User: The target is a bacterial DUF6922 domain-containing protein: MNNASQIILYNIFMTLPLFVAQYFWGDNLQEINLEKHAKYIAQTLLERGDTEALNWLFSVFPKQVIKKNLPDLKMSKKSTHFWKIYLS

The starting nanobody, numbered sequentially like the target, is: QLQLQESGPGLVKPSETLSLTCTVSGGSINGMLIIISWIRQPPGKGLEWIGHINSNGNSEYNPSLKNRVTISVDTSKNQFSLKLSSVTAADTAVYYCAREDFRRPYDASRGQGTLVTVSS

Co-folded model of the target and the binder:
Amino acid sequence: MNNASQIILYNIFMTLPLFVAQYFWGDNLQEINLEKHAKYIAQTLLERGDTEALNWLFSVFPKQVIKKNLPDLKMSKKSTHFWKIYLS
Amino acid sequence: QLQLQESGPGLVKPSETLSLTCTVSGGSINGMLIIISWIRQPPGKGLEWIGHINSNGNSEYNPSLKNRVTISVDTSKNQFSLKLSSVTAADTAVYYCAREDFRRPYDASRGQGTLVTVSS
Repeated sequence: MNNASQIILYNIFMTLPLFVAQYFWGDNLQEINLEKHAKYIAQTLLERGDTEALNWLFSVFPKQVIKKNLPDLKMSKKSTHFWKIYLS
Repeated sequence: QLQLQESGPGLVKPSETLSLTCTVSGGSINGMLIIISWIRQPPGKGLEWIGHINSNGNSEYNPSLKNRVTISVDTSKNQFSLKLSSVTAADTAVYYCAREDFRRPYDASRGQGTLVTVSS
């Protein structure tokens, strides 16, 4: 299955891919999505996500947008500093 | 198993450039969360962080050294390097390279270290 087919399957069946959704336990997954919760999704994954979830995040948000918004994200100072350097 | 090996000249003349290479085996240096660092310990003193570089090629350096230091990476050889220019006797130290995963800091690995002496 190619990348385009995987993206279509994710869009048909759920807002977030399963390997991303695991980081949002306790949330109503039917209500959480990229359009309404972009900042919340980004800060959660930048704070706790594994490499696969992070690759997905950067595939849906330009790195420049994430860089510009880093100060507004609610995450640890250690994570903010790491991503500031990574995205610089 | 993941292993790091420092290599380079053990003796460097004052005013010249110290140049070391770290070769990583048993693991990649390309991961998004991987941080590659250089650290040194002058004789009889504590550890001094020199700087680090991430997989995106962006680096951060100790402010006391930043005018003289460059860390670079060659991902095709699984190697990273340190260049420290204009050395003096104060730069004599055991130099270590290290690899860590930002999400798993307990899994950090470092080399055995290599002594570099700055002497005429």

All structures and binding changes here are computational predictions, not experimental observations.

What does R to W at position 103 in the binder's CDR3 do?

Expert: R103 hydrogen-bonds to the backbone of target L45, L46, E47 and G49 and rests against R48. The substitution is predicted to diminish binding sharply. No reliable pose emerges, probably because tryptophan cannot replace arginine's fan of hydrogen-bond donors.

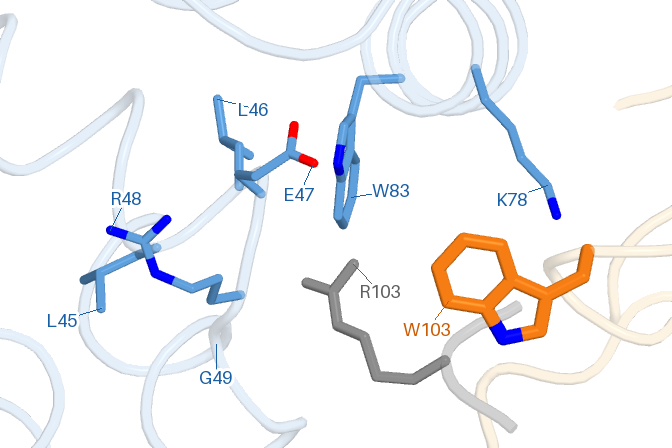
R (gray) to W (orange) at position 103, overlaid on the earlier pose, with target L45 to G49 in blue. Only one of the repeated predictions is pictured each time, with dashes for its possible hydrogen bonds; the text goes by what most predictions agree on, which may be fewer bonds.

User: And N to R at position 58, in CDR2?

Expert: N58 hydrogen-bonds to the backbone of target I85 and Y86 and touches I85. Arginine is expected to reduce affinity. Its placement is uncertain, but it may be too long for those bonds.

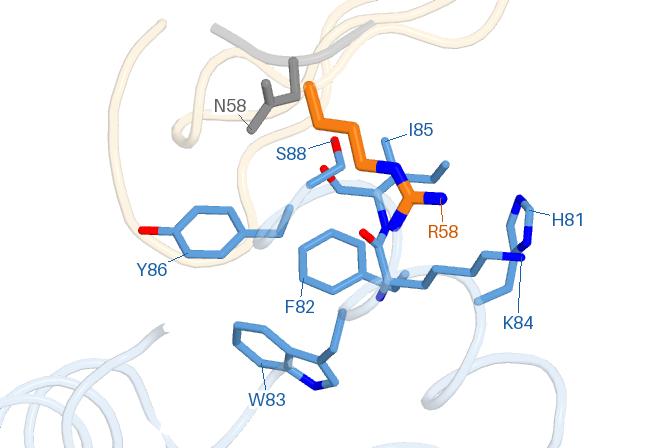
N to R at position 58, overlaid on the earlier pose near target I85, Y86 and S88.

User: What about N to F at position 54, also in CDR2?

Expert: N54 touches only target Y86. Phenylalanine is predicted to boost binding, making this variant the current lead. The ring meets target F82, I85 and Y86, and covering that hydrophobic patch likely outweighs binder N58's lost packing against I85.

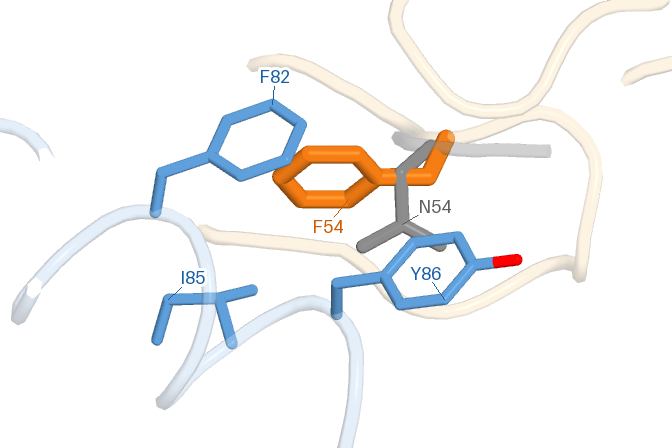
N to F at position 54, with target F82, I85 and Y86.

User: Next, F to I at position 54 with E to D at position 60, both in CDR2?

Expert: F54 covers that patch, while E60 hydrogen-bonds to target H81 and touches I85. Affinity is expected to fall. D60 keeps both contacts and binder N58 regains its packing, but I54 misses target F82, the likelier cause.

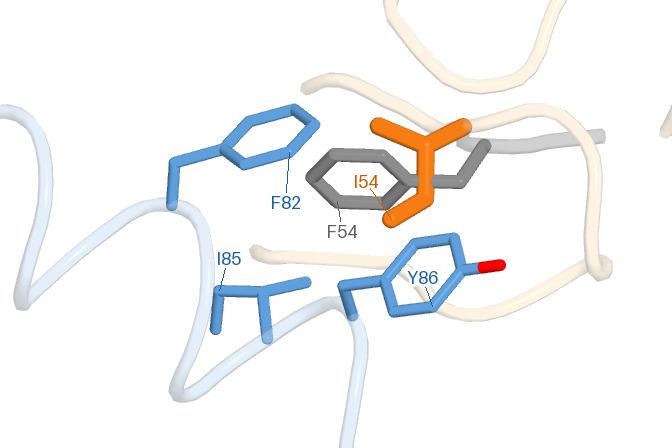
F to I at position 54, with target F82, I85 and Y86.

User: How about I to P at position 35 in CDR1, with F to H at position 102 in CDR3?

Expert: I35 touches target F82, and F102 lies against target K78, S79 and F82. The pair is predicted to diminish binding greatly, leaving no dependable pose. Proline may distort the backbone and histidine may be too polar, but their effects cannot be separated.

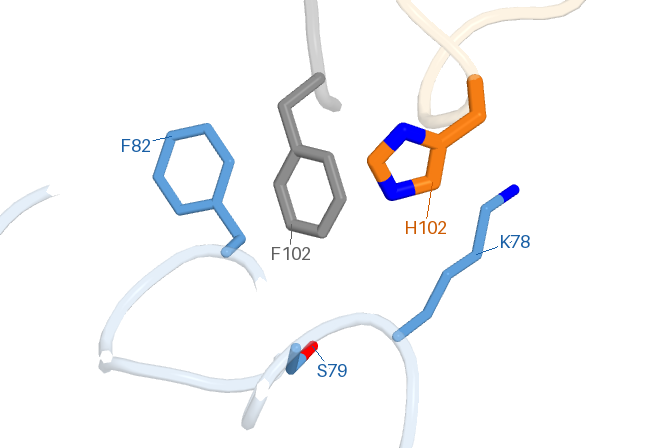
F to H at position 102, overlaid on the earlier pose near target K78, S79 and F82.

User: And N to Q at position 58 with R to S at position 103?

Expert: In the current lead, N58 hydrogen-bonds to target I85, Y86 and S88, and R103 to target L45, L46 and G49. These substitutions are expected to reduce affinity severely. The complex is not reliably modelled, though altered side-chain lengths could disrupt both networks.

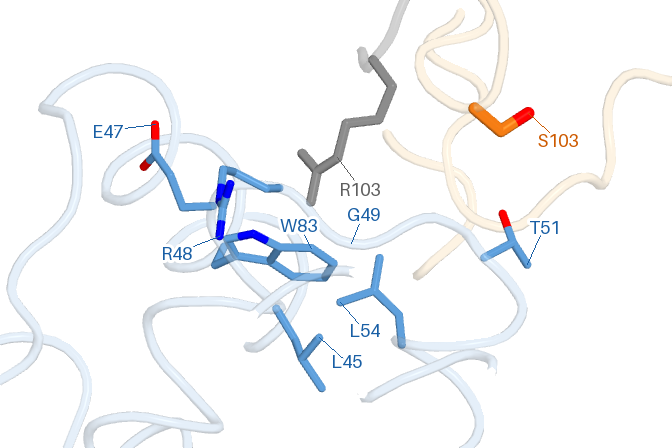
R to S at position 103, overlaid on the earlier pose near target L45, E47, R48 and G49.

User: What about F to N at position 54 with S to T at position 59, in CDR2?

Expert: F54 contacts target F82, I85 and Y86, whereas S59 only grazes I85. This variant is predicted to diminish binding. T59 remains peripheral and N54 keeps only Y86, so losing the ring probably explains it, even though binder N58 again rests on I85.

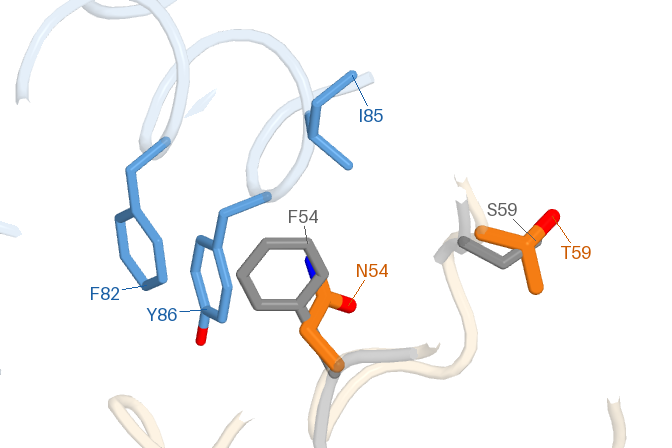
F to N at position 54 and S to T at position 59, with target F82, I85 and Y86.

User: Next, G to N at position 31 in CDR1, with Y to D at position 106 in CDR3?

Expert: Neither original residue contacts the target consistently. The pair is expected to enhance affinity, and both join the current lead. N31 touches and hydrogen-bonds to target T51, binder L33 gains target D50, and D106 makes no lasting contact. The added bond plausibly helps, though neither substitution is tested alone.

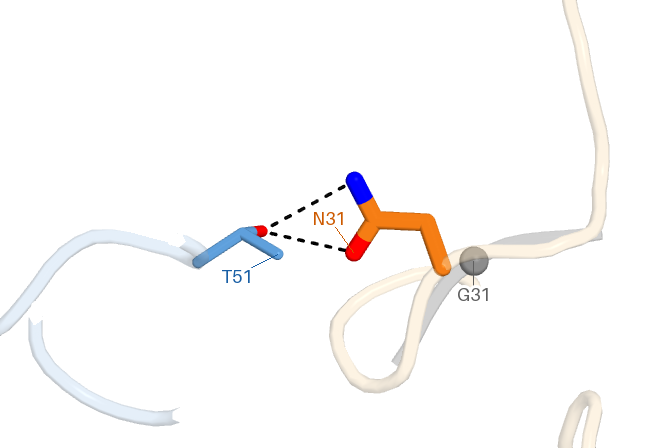
G to N at position 31, with target T51.

User: What does F to S at position 102 do?

Expert: F102 sits against target K78, S79 and F82. Serine is predicted to diminish binding drastically. No trustworthy pose results; presumably a small polar group cannot cover the surface the ring buries.

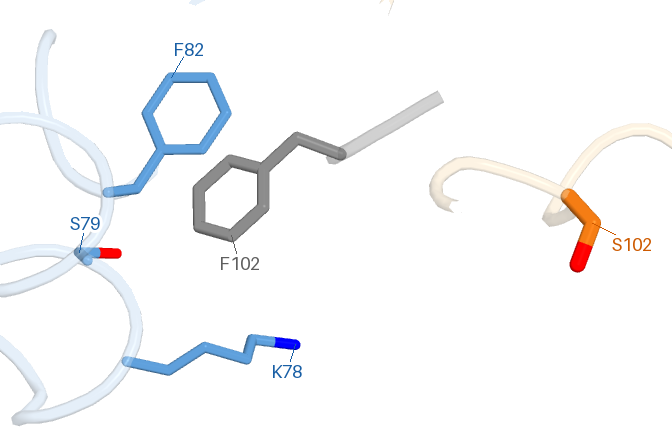
F to S at position 102, overlaid on the earlier pose near target K78, S79 and F82.

User: And F to Y at position 54?

Expert: F54 covers target F82, I85 and Y86. Predicted binding is essentially unchanged, and the current lead keeps phenylalanine. Tyrosine makes the same contacts, suggesting that the ring matters and the hydroxyl adds little.

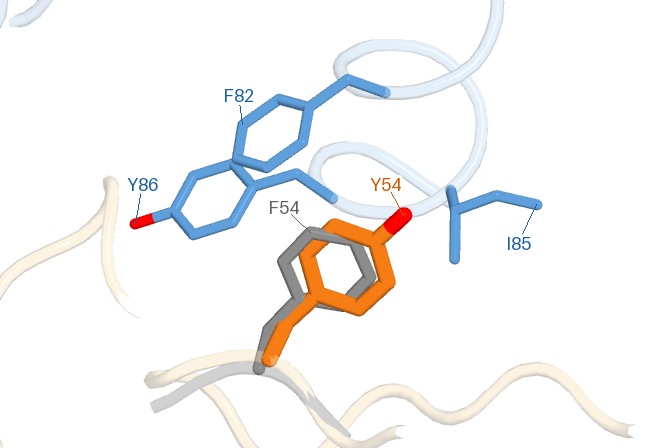
F to Y at position 54, with target F82, I85 and Y86.

User: How about M to A at position 32 in CDR1, with F to H at position 102?

Expert: M32 nestles among target L54, N55, F58, W83 and Y86, and F102 meets target K78, S79 and F82. The combination is expected to reduce affinity. A32 retains only W83 and Y86, H102 loses S79, and binder L33 loses F82. Thinner packing at either site could be responsible.

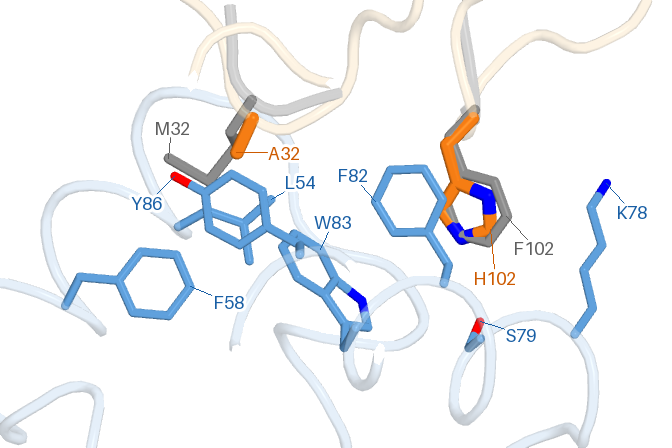
M to A at position 32 and F to H at position 102, with target L54, F58, K78, F82 and W83.

User: And S to G at position 59 with F to M at position 102?

Expert: S59 skims target I85, while F102 contacts target K78, S79 and F82. Binding is predicted to diminish. Those contacts persist, but binder N58 loses a hydrogen bond to target S88. Glycine may loosen CDR2, or methionine may fit less snugly than a flat ring.

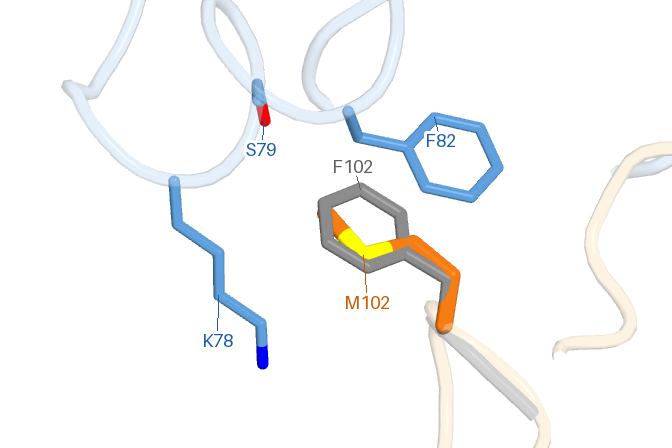
F to M at position 102, with target K78, S79 and F82.

User: What about N to Y at position 56, in CDR2?

Expert: N56 leans on target Y86 and hydrogen-bonds to its backbone. Tyrosine is expected to reduce affinity greatly. It still touches Y86, but both it and binder N58 lack their bonds to that backbone, suggesting that the bulky ring disturbs a close polar fit.

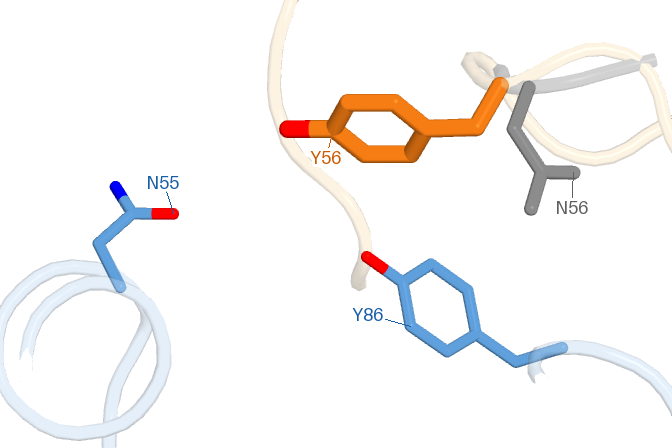
N to Y at position 56, with target N55 and Y86.

User: Next, M to F at position 32 with F to H at position 102?

Expert: M32 contacts target L54, N55, F58, W83 and Y86, and F102 touches target K78, S79 and F82. The pair is predicted to diminish binding steeply. F32 loses W83 and H102 loses S79, while binder N31's bond to T51 and binder L33's contact with D50 disappear. The rigid ring may displace CDR1, though histidine could contribute too.

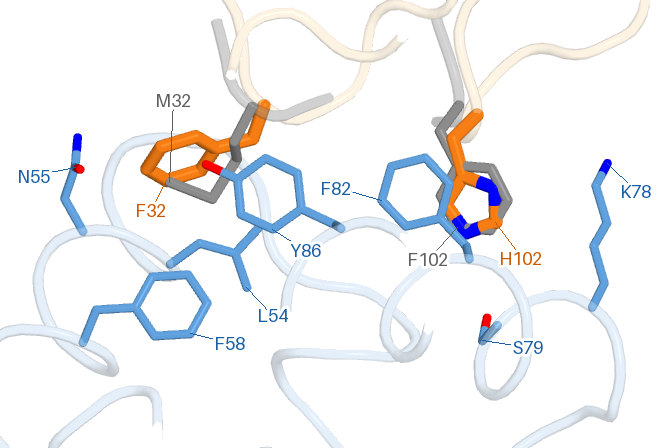
M to F at position 32 and F to H at position 102, with target L54, F58, K78, F82 and Y86.

User: And M to I at position 32?

Expert: M32 occupies that same largely hydrophobic site, including target N55. Isoleucine is predicted to boost binding and enters the current lead. It keeps target L54, F58, W83 and Y86 and trades N55 for T51, while binder L33 loses target F82. A compact, less flexible side chain may fit more readily.

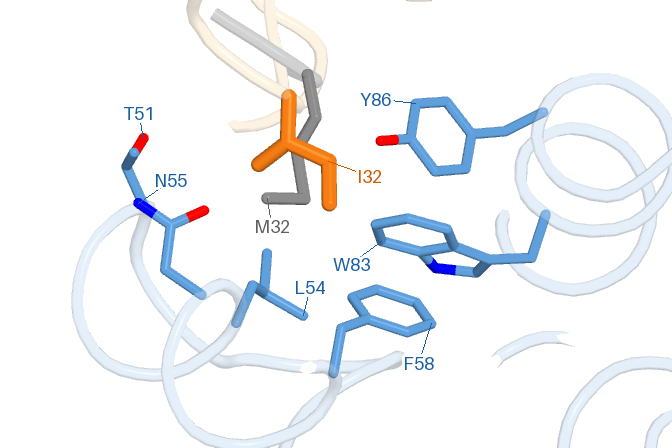
M to I at position 32, with target T51, L54, N55, F58, W83 and Y86.

User: What does R to K at position 103 do?

Expert: R103 bonds to the backbone of target L45, L46, E47 and G49 and touches R48. Lysine is expected to reduce affinity. It keeps only the L46 and E47 bonds, although binder L33 regains target F82. Positive charge alone apparently cannot replace arginine's broad guanidinium group.

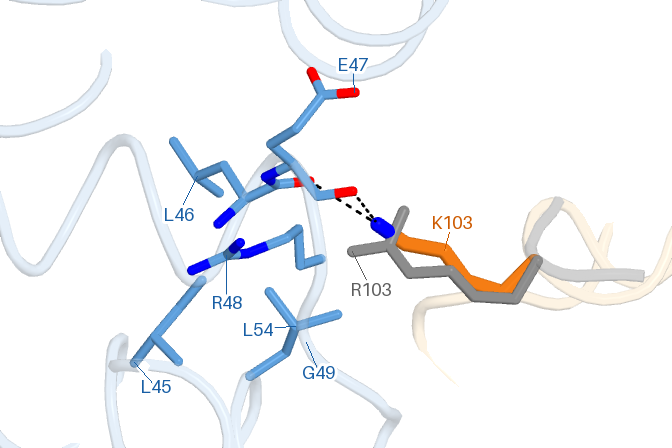
R to K at position 103, with target L45 to G49.

User: How about E to N at position 60 with F to H at position 102?

Expert: E60 hydrogen-bonds to target H81 and touches H81 and I85; F102 covers target K78, S79 and F82. This variant is predicted to diminish binding severely. N60 merely brushes I85, and H102 loses S79 despite gaining a backbone hydrogen bond with K78. Losing H81 may compound poorer ring packing.

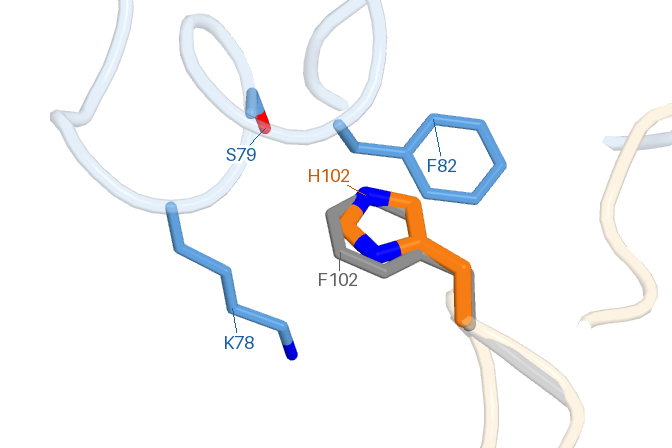
F to H at position 102, with target K78, S79 and F82.

User: And F to E at position 102?

Expert: F102 rests on target K78, S79 and F82. Glutamate is expected to reduce affinity sharply, with no convincing pose. Despite the nearby lysine, this site seems to prefer nonpolar cover to an opposite charge.

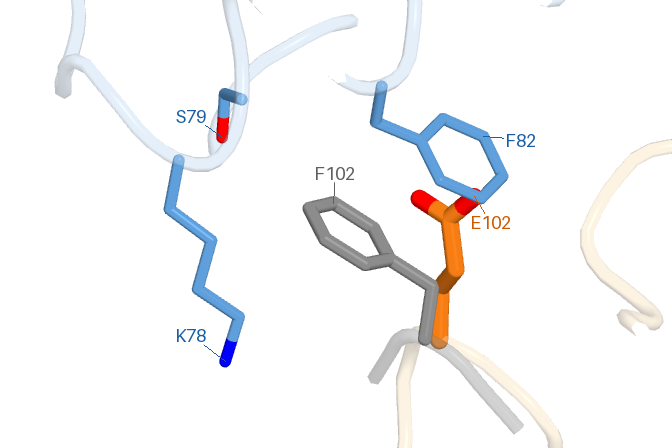
F to E at position 102, overlaid on the earlier pose near target K78, S79 and F82.

User: What about E to D at position 60 with F to H at position 102?

Expert: E60 engages target H81 and I85, and F102 meets target K78, S79 and F82. Binding is predicted to diminish greatly. D60 only grazes I85, while H102 loses S79 and adds a backbone hydrogen bond with K78. Aspartate does reach H81 in an earlier variant, so its shorter length may matter only in some settings.

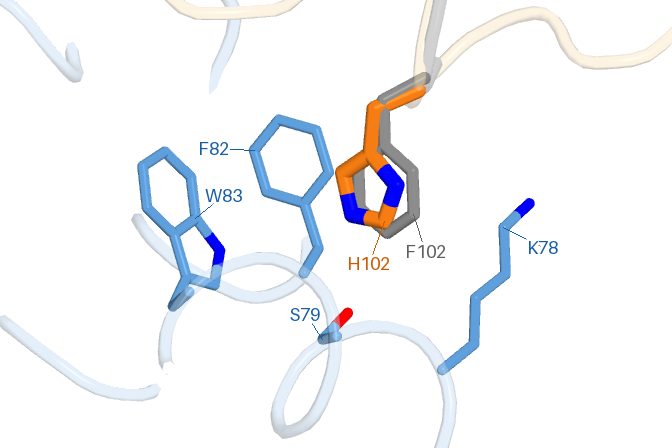
F to H at position 102, with target K78, S79, F82 and W83.

User: Which design ranks best overall?

Expert: The current lead, carrying G to N at position 31, M to I at position 32, N to F at position 54 and Y to D at position 106. Together these are expected to enhance affinity greatly over the start, and the interface is modelled confidently.

Its sequence is: QLQLQESGPGLVKPSETLSLTCTVSGGSINNILIIISWIRQPPGKGLEWIGHIFSNGNSEYNPSLKNRVTISVDTSKNQFSLKLSSVTAADTAVYYCAREDFRRPDDASRGQGTLVTVSS

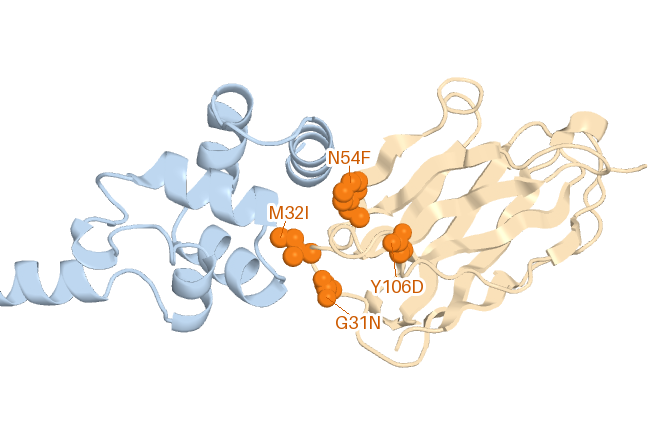
The final complex, with the target pale blue, the binder pale orange and substituted side chains as orange spheres.

User: What does this target want from a binder?

Expert: The predictions favor hydrophobic cover on its helices, flanked by hydrogen bonds to its backbone. Packing comes from a branched aliphatic residue at binder position 32, phenylalanine or tyrosine at 54 and phenylalanine at 102, supported by L33 and I35.

The favored polar anchors are binder R103 for the target backbone from L45 to G49, binder N56 and N58 for the backbone around target Y86, and binder E60 for target H81. Binder N31 may add a useful bond to target T51.

The predictions argue against replacing R103, even with lysine, enlarging residues 56 or 58, removing the ring at 54, or putting a small polar or acidic residue at 102. Histidine there also fares poorly, though it appears only alongside other substitutions.